# Mutating a minibinder against a phage tail protein

The target is a phage tail protein from Enterobacterales, possibly a single domain of it.

Target sequence: MKKLPLNVLYRLYKAEVGDTIDNTYVRLTGGWMTNDDRSVDNNGLLQIGPIYQFAFKDLSDGQYYQTSQAAKDVIVPDSFGYSVVRYKEPFSDPSNYPLSVNTCQYSTIAVSVAEYTEALEP

Starting binder: MKKKKREWVILHFFFSNGKANILIEFSLKGEERPISFSVSSKGKSIEDLKRIALRRLREKLRR

Predicted complex (target, then binder):
């Protein structure tokens, strides 16, 4: 199991596809995943914000990895004591704790406009 | 200067633990937002996943 510090993962998260971090990690494609309605707790408060997932290549071992983290819900009282949900940007925890990254398979397919049009006909 | 149009889409697949995370990226970056979603990959071929991704694309785009 590989773990990377959040500050490395944060820079990968902010990077563009093809960027290399620390001469070691190559950012691959990622994005926001759909967060379904199950993220709402018993009180109707959002428990888990949208999840960001991305892939990268570790040049030191030649393996592909992926990781994800929710934009974490942080319930904070406002100045009047009401609960306010704030989304913390993923991978941004100042404690810089190590987060697991999972080996994955990554592949791409290019689909032409002609094929895209035909494949979608009823 | 070349005409601006979508010439193809790039489907990106991340496979782990019976799940496929799919990103649909347009050839002209910055023109349209990428589309991302997850599906179960259990019992599905790559061609099945391609078909699912293209159906999602159709739902997002009116032709």
């Amino acid at each position: 199991m590989k773990k990377l510090p959040l500050n490395v993962l944060y820079r990968l998260y902010k990077a563009e596809v093809g960027d290399t971090i620390d001469n070691t990690y190559v950012r691959l494609t990622g994005g926001w995943m759909t967060n379904d309605d199950r993220s709402v707790d018993n009180n109707g408060l959002l428990q888990i914000g949208p999840i960001y997932q991305f892939a990268f290549k570790d040049l030191s071992d030649g393996q592909y990895y992926q990781t994800s983290q929710a934009a974490k819900d942080v319930i904070v009282p406002d100045s009047f004591g009401y609960s306010v949900v704030r989304y913390k940007e993923p991978f941004s925890d100042p404690s810089n704790y190590p987060l697991s990254v999972n080996t994955c398979q990554y592949s791409t397919i290019a689909v032409s406009v002609a094929e895209y049009t035909e494949a979608l006909e009823p | 200067m070349k005409k601006k149009k979508r010439e193809w889409v790039i489907l990106h697949f991340f496979f782990s633990n019976g799940k496929a995370n799919i990103l649909i990226e347009f050839s002209l970056k910055g023109e349209e937002r990428p589309i991302s979603f997850s599906v179960s990959s259990k019992g599905k071929s790559i061609e099945d996943l391609k078909r699912i991704a293209l159906r999602r694309l159709r739902e997002k785009l009116r032709r």

All structures and outcomes here are computed predictions, and none has been tested experimentally.

## Round 1: V9A

V9A is predicted to weaken binding. V9 lies in the binder's first strand and forms a backbone hydrogen bond with target V111. With alanine, the model cannot place the binder reliably. Alanine has the same backbone groups, so the loss may reflect its smaller nonpolar surface and weaker preference for strands. The starting design remains the incumbent, the best design so far.

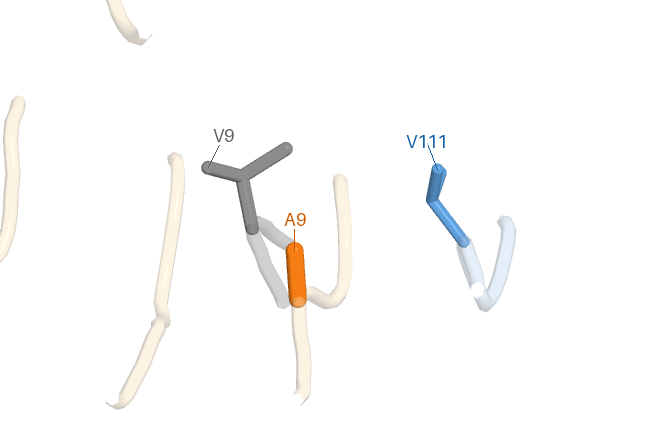
V9A near target V111, with the old side chain in gray, the new one in orange and target residues in blue. Only one of the repeated predictions is pictured each time, with dashes for its possible hydrogen bonds; some don't hold up in repeat predictions, and the text doesn't count them.

## Round 2: H12D

Predicted affinity is lower with H12D. In the first strand, binder H12 hydrogen-bonds to target T29 and Y106 and rests against both, as well as T108. The mutant has no dependable docked position. Aspartate is shorter and charged, and probably cannot replace a ring that supplies both packing and polar contacts. H12 stays.

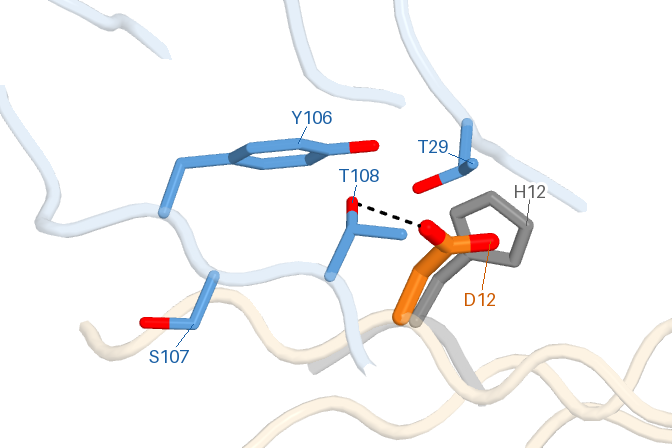
H12D with target T29, Y106, S107 and T108.

## Round 3: E7D

E7D underperforms in silico and is discarded. Binder E7, in the loop before the first strand, makes a backbone hydrogen bond to target V113. With aspartate, the binder's placement becomes uncertain. The mutation keeps the charge and only shortens the side chain, so a backbone contact does not readily explain the result.

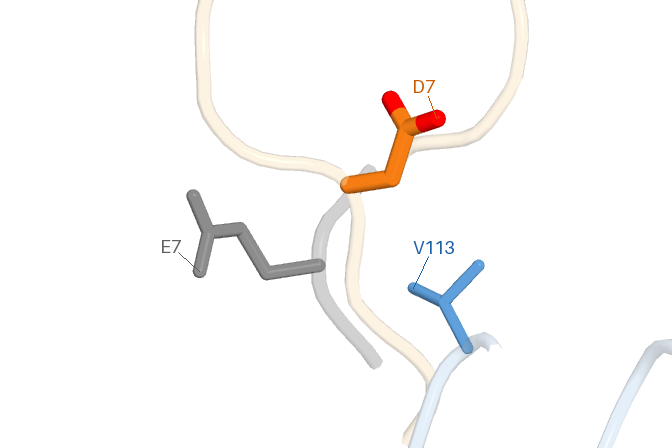
E7D beside target V113.

## Round 4: F37L

F37L is predicted to be tolerated, with no clear gain. Binder F37, in the third strand, only grazes target T34, and leucine is just as marginal against target T29. Elsewhere, binder V9 and L28 gain packing with target V111 and Y116 respectively, while the bond from binder E7 to target V113 disappears. Neither side chain seems to contribute much directly, and the incumbent stands.

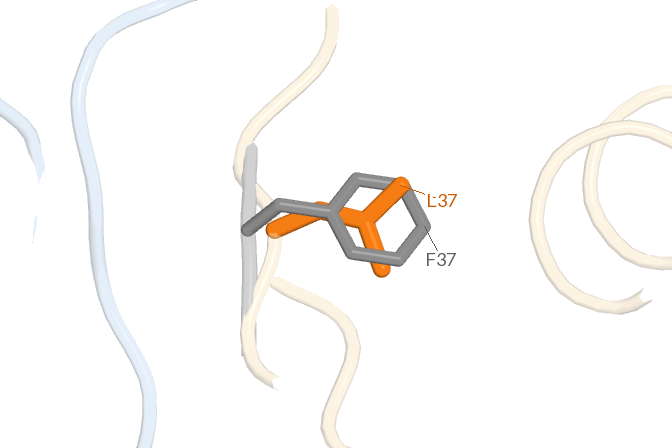
F37L, with the old binder overlaid on the new pose and no target residue near enough to draw.

## Round 5: F13Y

The model predicts weaker binding for F13Y. Binder F13 pairs its first-strand backbone with target S107 and lays its ring against target I109. The tyrosine variant yields no trustworthy complex. The added hydroxyl may crowd this nonpolar contact or become buried without a hydrogen-bond partner. Phenylalanine is retained.

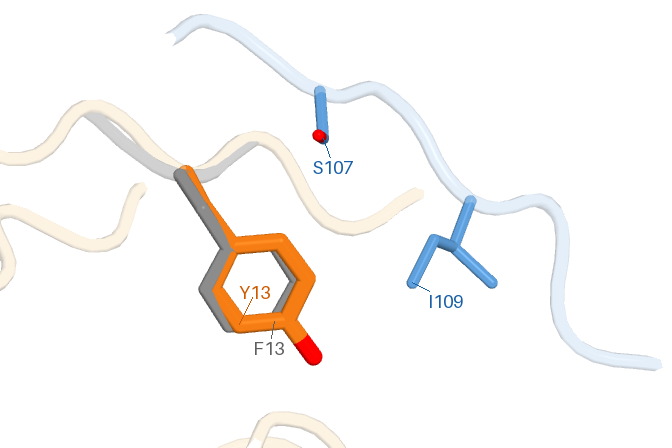
F13Y with target S107 and I109.

## Round 6: R55L

Predicted affinity is essentially unchanged by R55L. Neither arginine nor leucine at this position in the binder's helix touches the target consistently, which probably explains why the charge is dispensable. Binder V9 and F13 pick up packing with target V111 and S107 respectively, to no net benefit. The mutation is not kept.

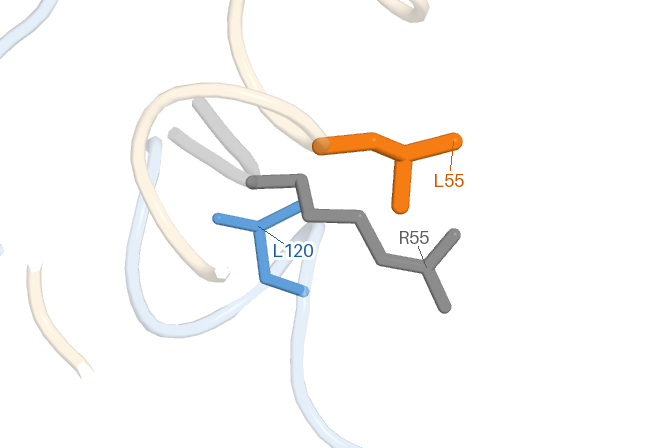
R55L with target L120.

## Round 7: H12W

H12W is predicted to be damaging. It replaces the histidine that meets target T29, Y106 and T108, and again no reliable binding mode emerges. Tryptophan keeps a ring and a hydrogen-bond donor but is much bulkier. Together with H12D, this suggests that the site depends on histidine's particular size and arrangement of polar atoms. The incumbent is unchanged.

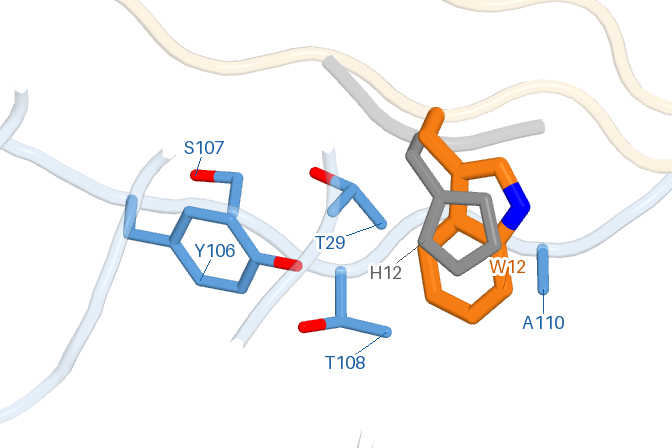
H12W among target T29, Y106, S107, T108 and A110.

## Round 8: R58Q

R58Q performs about as well as the incumbent in silico. Binder R58 reaches from the helix to lie against target L120. Glutamine preserves that contact and adds a hydrogen bond to the L120 backbone, while binder S36 loses its bond to the backbone of target W32. A fairly long polar side chain appears sufficient, with or without charge. R58 stays.

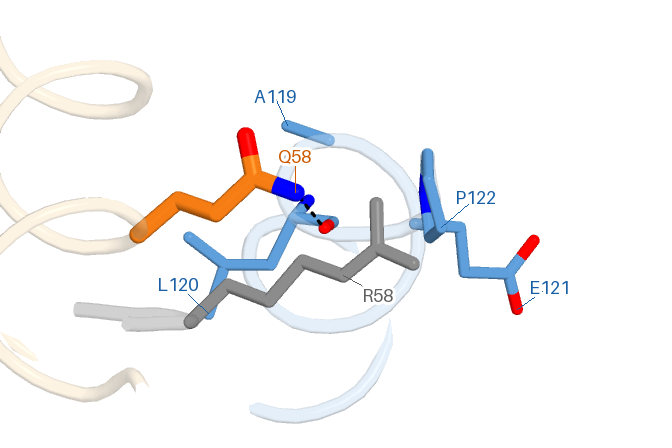
R58Q with target A119, L120, E121 and P122.

## Round 9: R63Q

R63Q is predicted to be neutral. This is the binder's last residue, and it has no persistent target contact in either form. The binder does settle differently: its F13 gains packing with target S107, its F14 meets target L28 and Y64, and its S36 loses the bond to target W32. The contacts do not explain this movement, and the mutation is set aside.

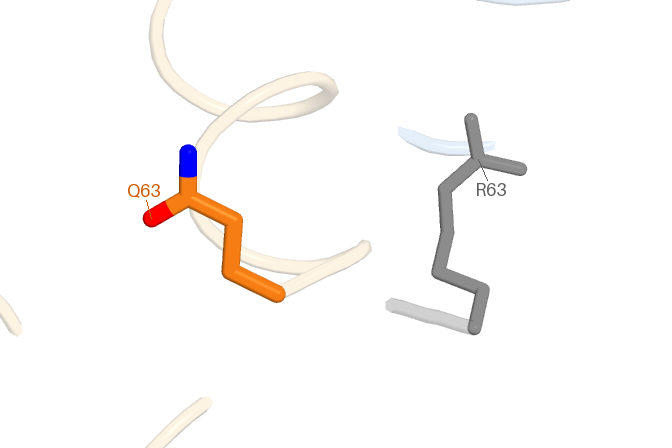
R63Q, with the old binder superposed on the new pose and no target residue close enough to show.

## Round 10: S36F

S36F is predicted to strengthen binding. In the binder's third strand, serine offers a hydrogen bond to the backbone of target W32. Phenylalanine instead spreads across target G30, G31, W32, M33 and Q53, and its backbone hydrogen-bonds with target T34. Glycines have no side chains, so they plausibly leave a flat, open patch that a ring can cover.

Binder V9, F13 and L28 also gain packing with target V111, S107 and Y116 respectively, although the bond from binder E7 to target V113 is lost. The S36F design becomes the incumbent.

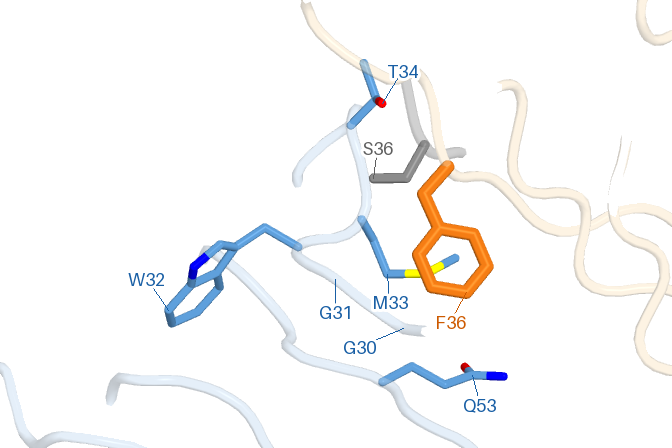
S36F with target G30, G31, W32, M33, T34 and Q53.

## Round 11: I10E

Against the new incumbent, I10E leaves predicted affinity about level. In this model, either first-strand side chain only brushes target I109 and A110, so the new charge can probably stay exposed to water. Binder H12 trades its contacts with target Y106 for a hydrogen bond to T108. Binder F14 gains target F54 and Q66, while binder K50 comes away from target I109. The mutation is not carried forward.

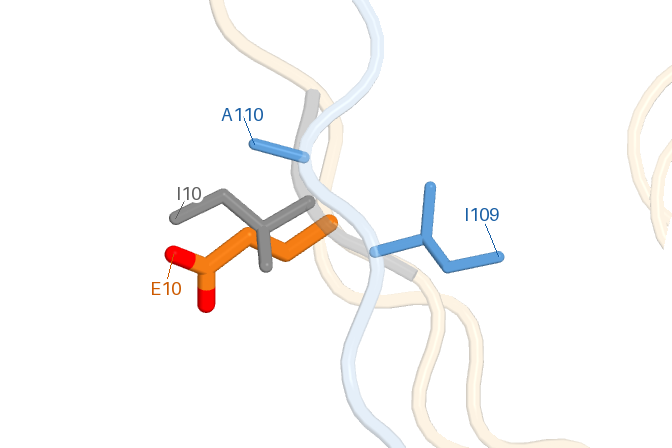
I10E beside target I109 and A110.

## Round 12: F15I

Predicted affinity is higher with F15I. Binder F15 makes a first-strand backbone hydrogen bond with target Q105 and also leans on that residue. Isoleucine keeps only the hydrogen bond. Elsewhere, binder E7 regains its bond to target V113, binder V9 reaches target Y116, and binder F14 reaches target C104. Binder F13, L23 and L28 lose packing with target S107, T29 and Y116 respectively.

These exchanges do not clearly explain the gain, though β-branched isoleucine may favor the strand shape needed for pairing. The incumbent is now S36F+F15I.

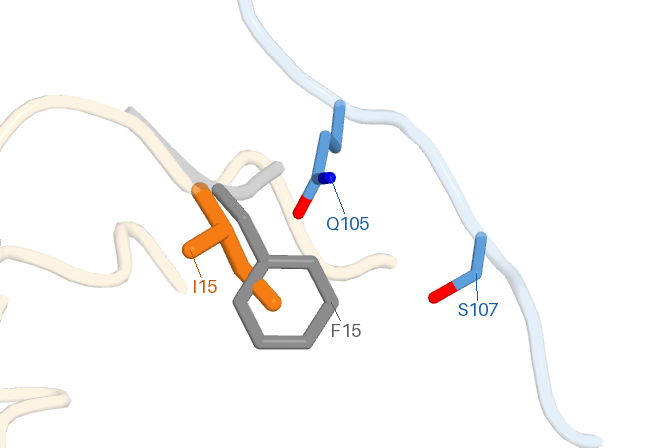
F15I with target Q105 and S107.

## Round 13: K50Y

K50Y is predicted to weaken binding sharply. From the helix, binder K50 lies along target I109 and forms a salt bridge with target E115. Tyrosine contacts both I109 and V111 but cannot make the ion pair. Binder E7 and N21 gain contacts, while binder V9 and F14 lose some.

Extra nonpolar contact apparently cannot replace the positive charge beside E115, although the ring's bulk may also contribute. K50 is retained.

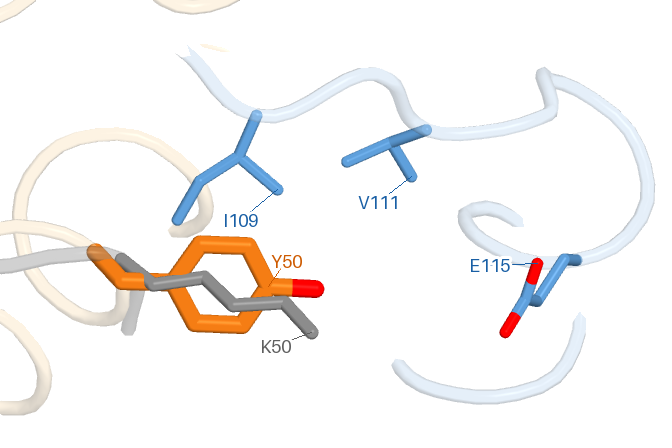
K50Y with target I109, V111 and E115.

## Round 14: L23F

L23F outperforms the incumbent in silico. Binder L23, in the second strand, touches target G30, and phenylalanine extends that contact to target T29. The broader ring probably covers more of the glycine-rich stretch that binder F36 also occupies.

Binder H12 gains a hydrogen bond to target T108, and binder F13 and F14 gain packing with target S107 and Q53 respectively. Contacts from binder E7, H12 and F14 to target V113, Y106 and C104 drop away. The incumbent becomes S36F+F15I+L23F.

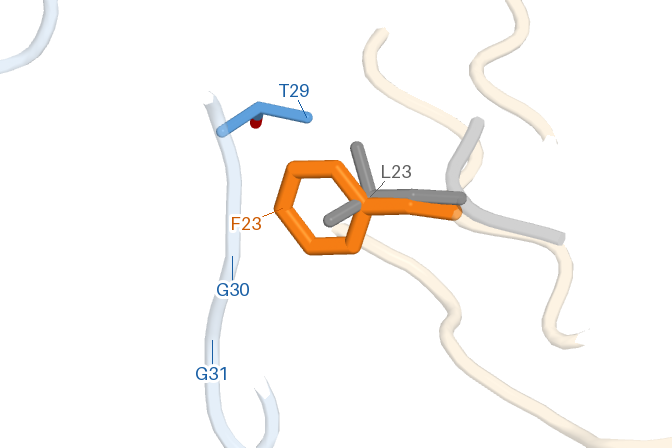
L23F with target T29, G30 and G31.

## Round 15: L54E

Predicted affinity falls steeply with L54E. Binder L54 sits on the helix, against target V111 and A119, whereas glutamate makes only glancing contact with V111. Binder E7 and V9 also lose their contacts with target Y116, and binder L57 leaves target L120. A carboxylate is costly to bury between nonpolar residues, which likely loosens this side of the interface. Leucine stays.

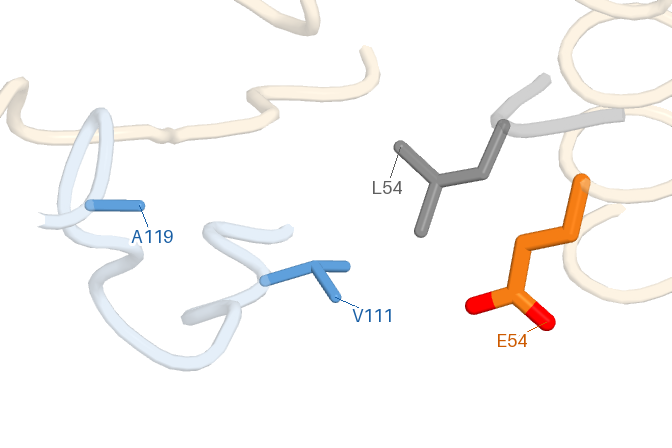
L54E with target V111 and A119.

## Round 16: N21Q

N21Q is predicted to reduce affinity. Binder N21, in the second strand, hydrogen-bonds to target Q66 in the incumbent. Glutamine loses that bond and rests against target Q53 instead. Binder L57 switches from target L120 to Y116, while binder E7 and V9 lose their contacts with Y116. The extra methylene probably misplaces the amide, and the mutation is dropped.

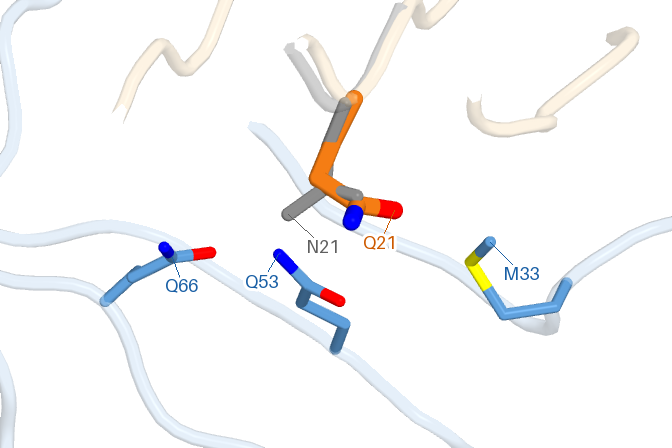
N21Q with target M33, Q53 and Q66.

## The resulting design

The best design is S36F+F15I+L23F. Its predicted binding is far stronger than that of the starting binder, and its interface is modelled with confidence.

Final binder: MKKKKREWVILHFFISNGKANIFIEFSLKGEERPIFFSVSSKGKSIEDLKRIALRRLREKLRR

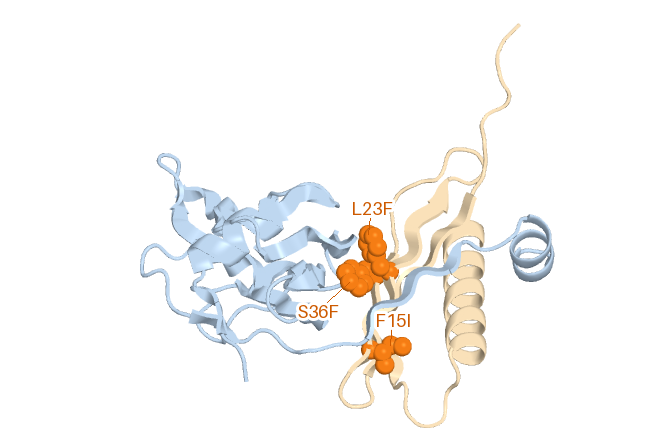
The whole final complex, with the target in pale blue, the binder in pale orange and side chains that differ from the start as orange spheres.

## What this target wants from a binder

The predictions favor a strand that pairs with the target's edge, with binder positions 9, 11, 13 and 15 making backbone hydrogen bonds to target V111, I109, S107 and Q105. Along it, they prefer valine at 9, histidine at 12, phenylalanine at 13 and isoleucine at 15. Binder F14 also makes broad contact, though it is never varied.

Aromatic rings at binder positions 23 and 36 are favored over the target's T29 to M33 stretch, as is a short amide at 21 near target Q66. On the binder's helix, the predictions favor a positive charge at 50 for target E115 and a nonpolar side chain at 54 for target V111 and A119. Binder positions 10, 37, 55, 58 and 63 tolerate the substitutions tried.

The largest predicted losses come from replacing binder K50 with tyrosine and putting an acid at 54. The predictions also argue against shortening binder E7 or V9, swapping H12 for aspartate or tryptophan, adding a hydroxyl to F13, and lengthening N21.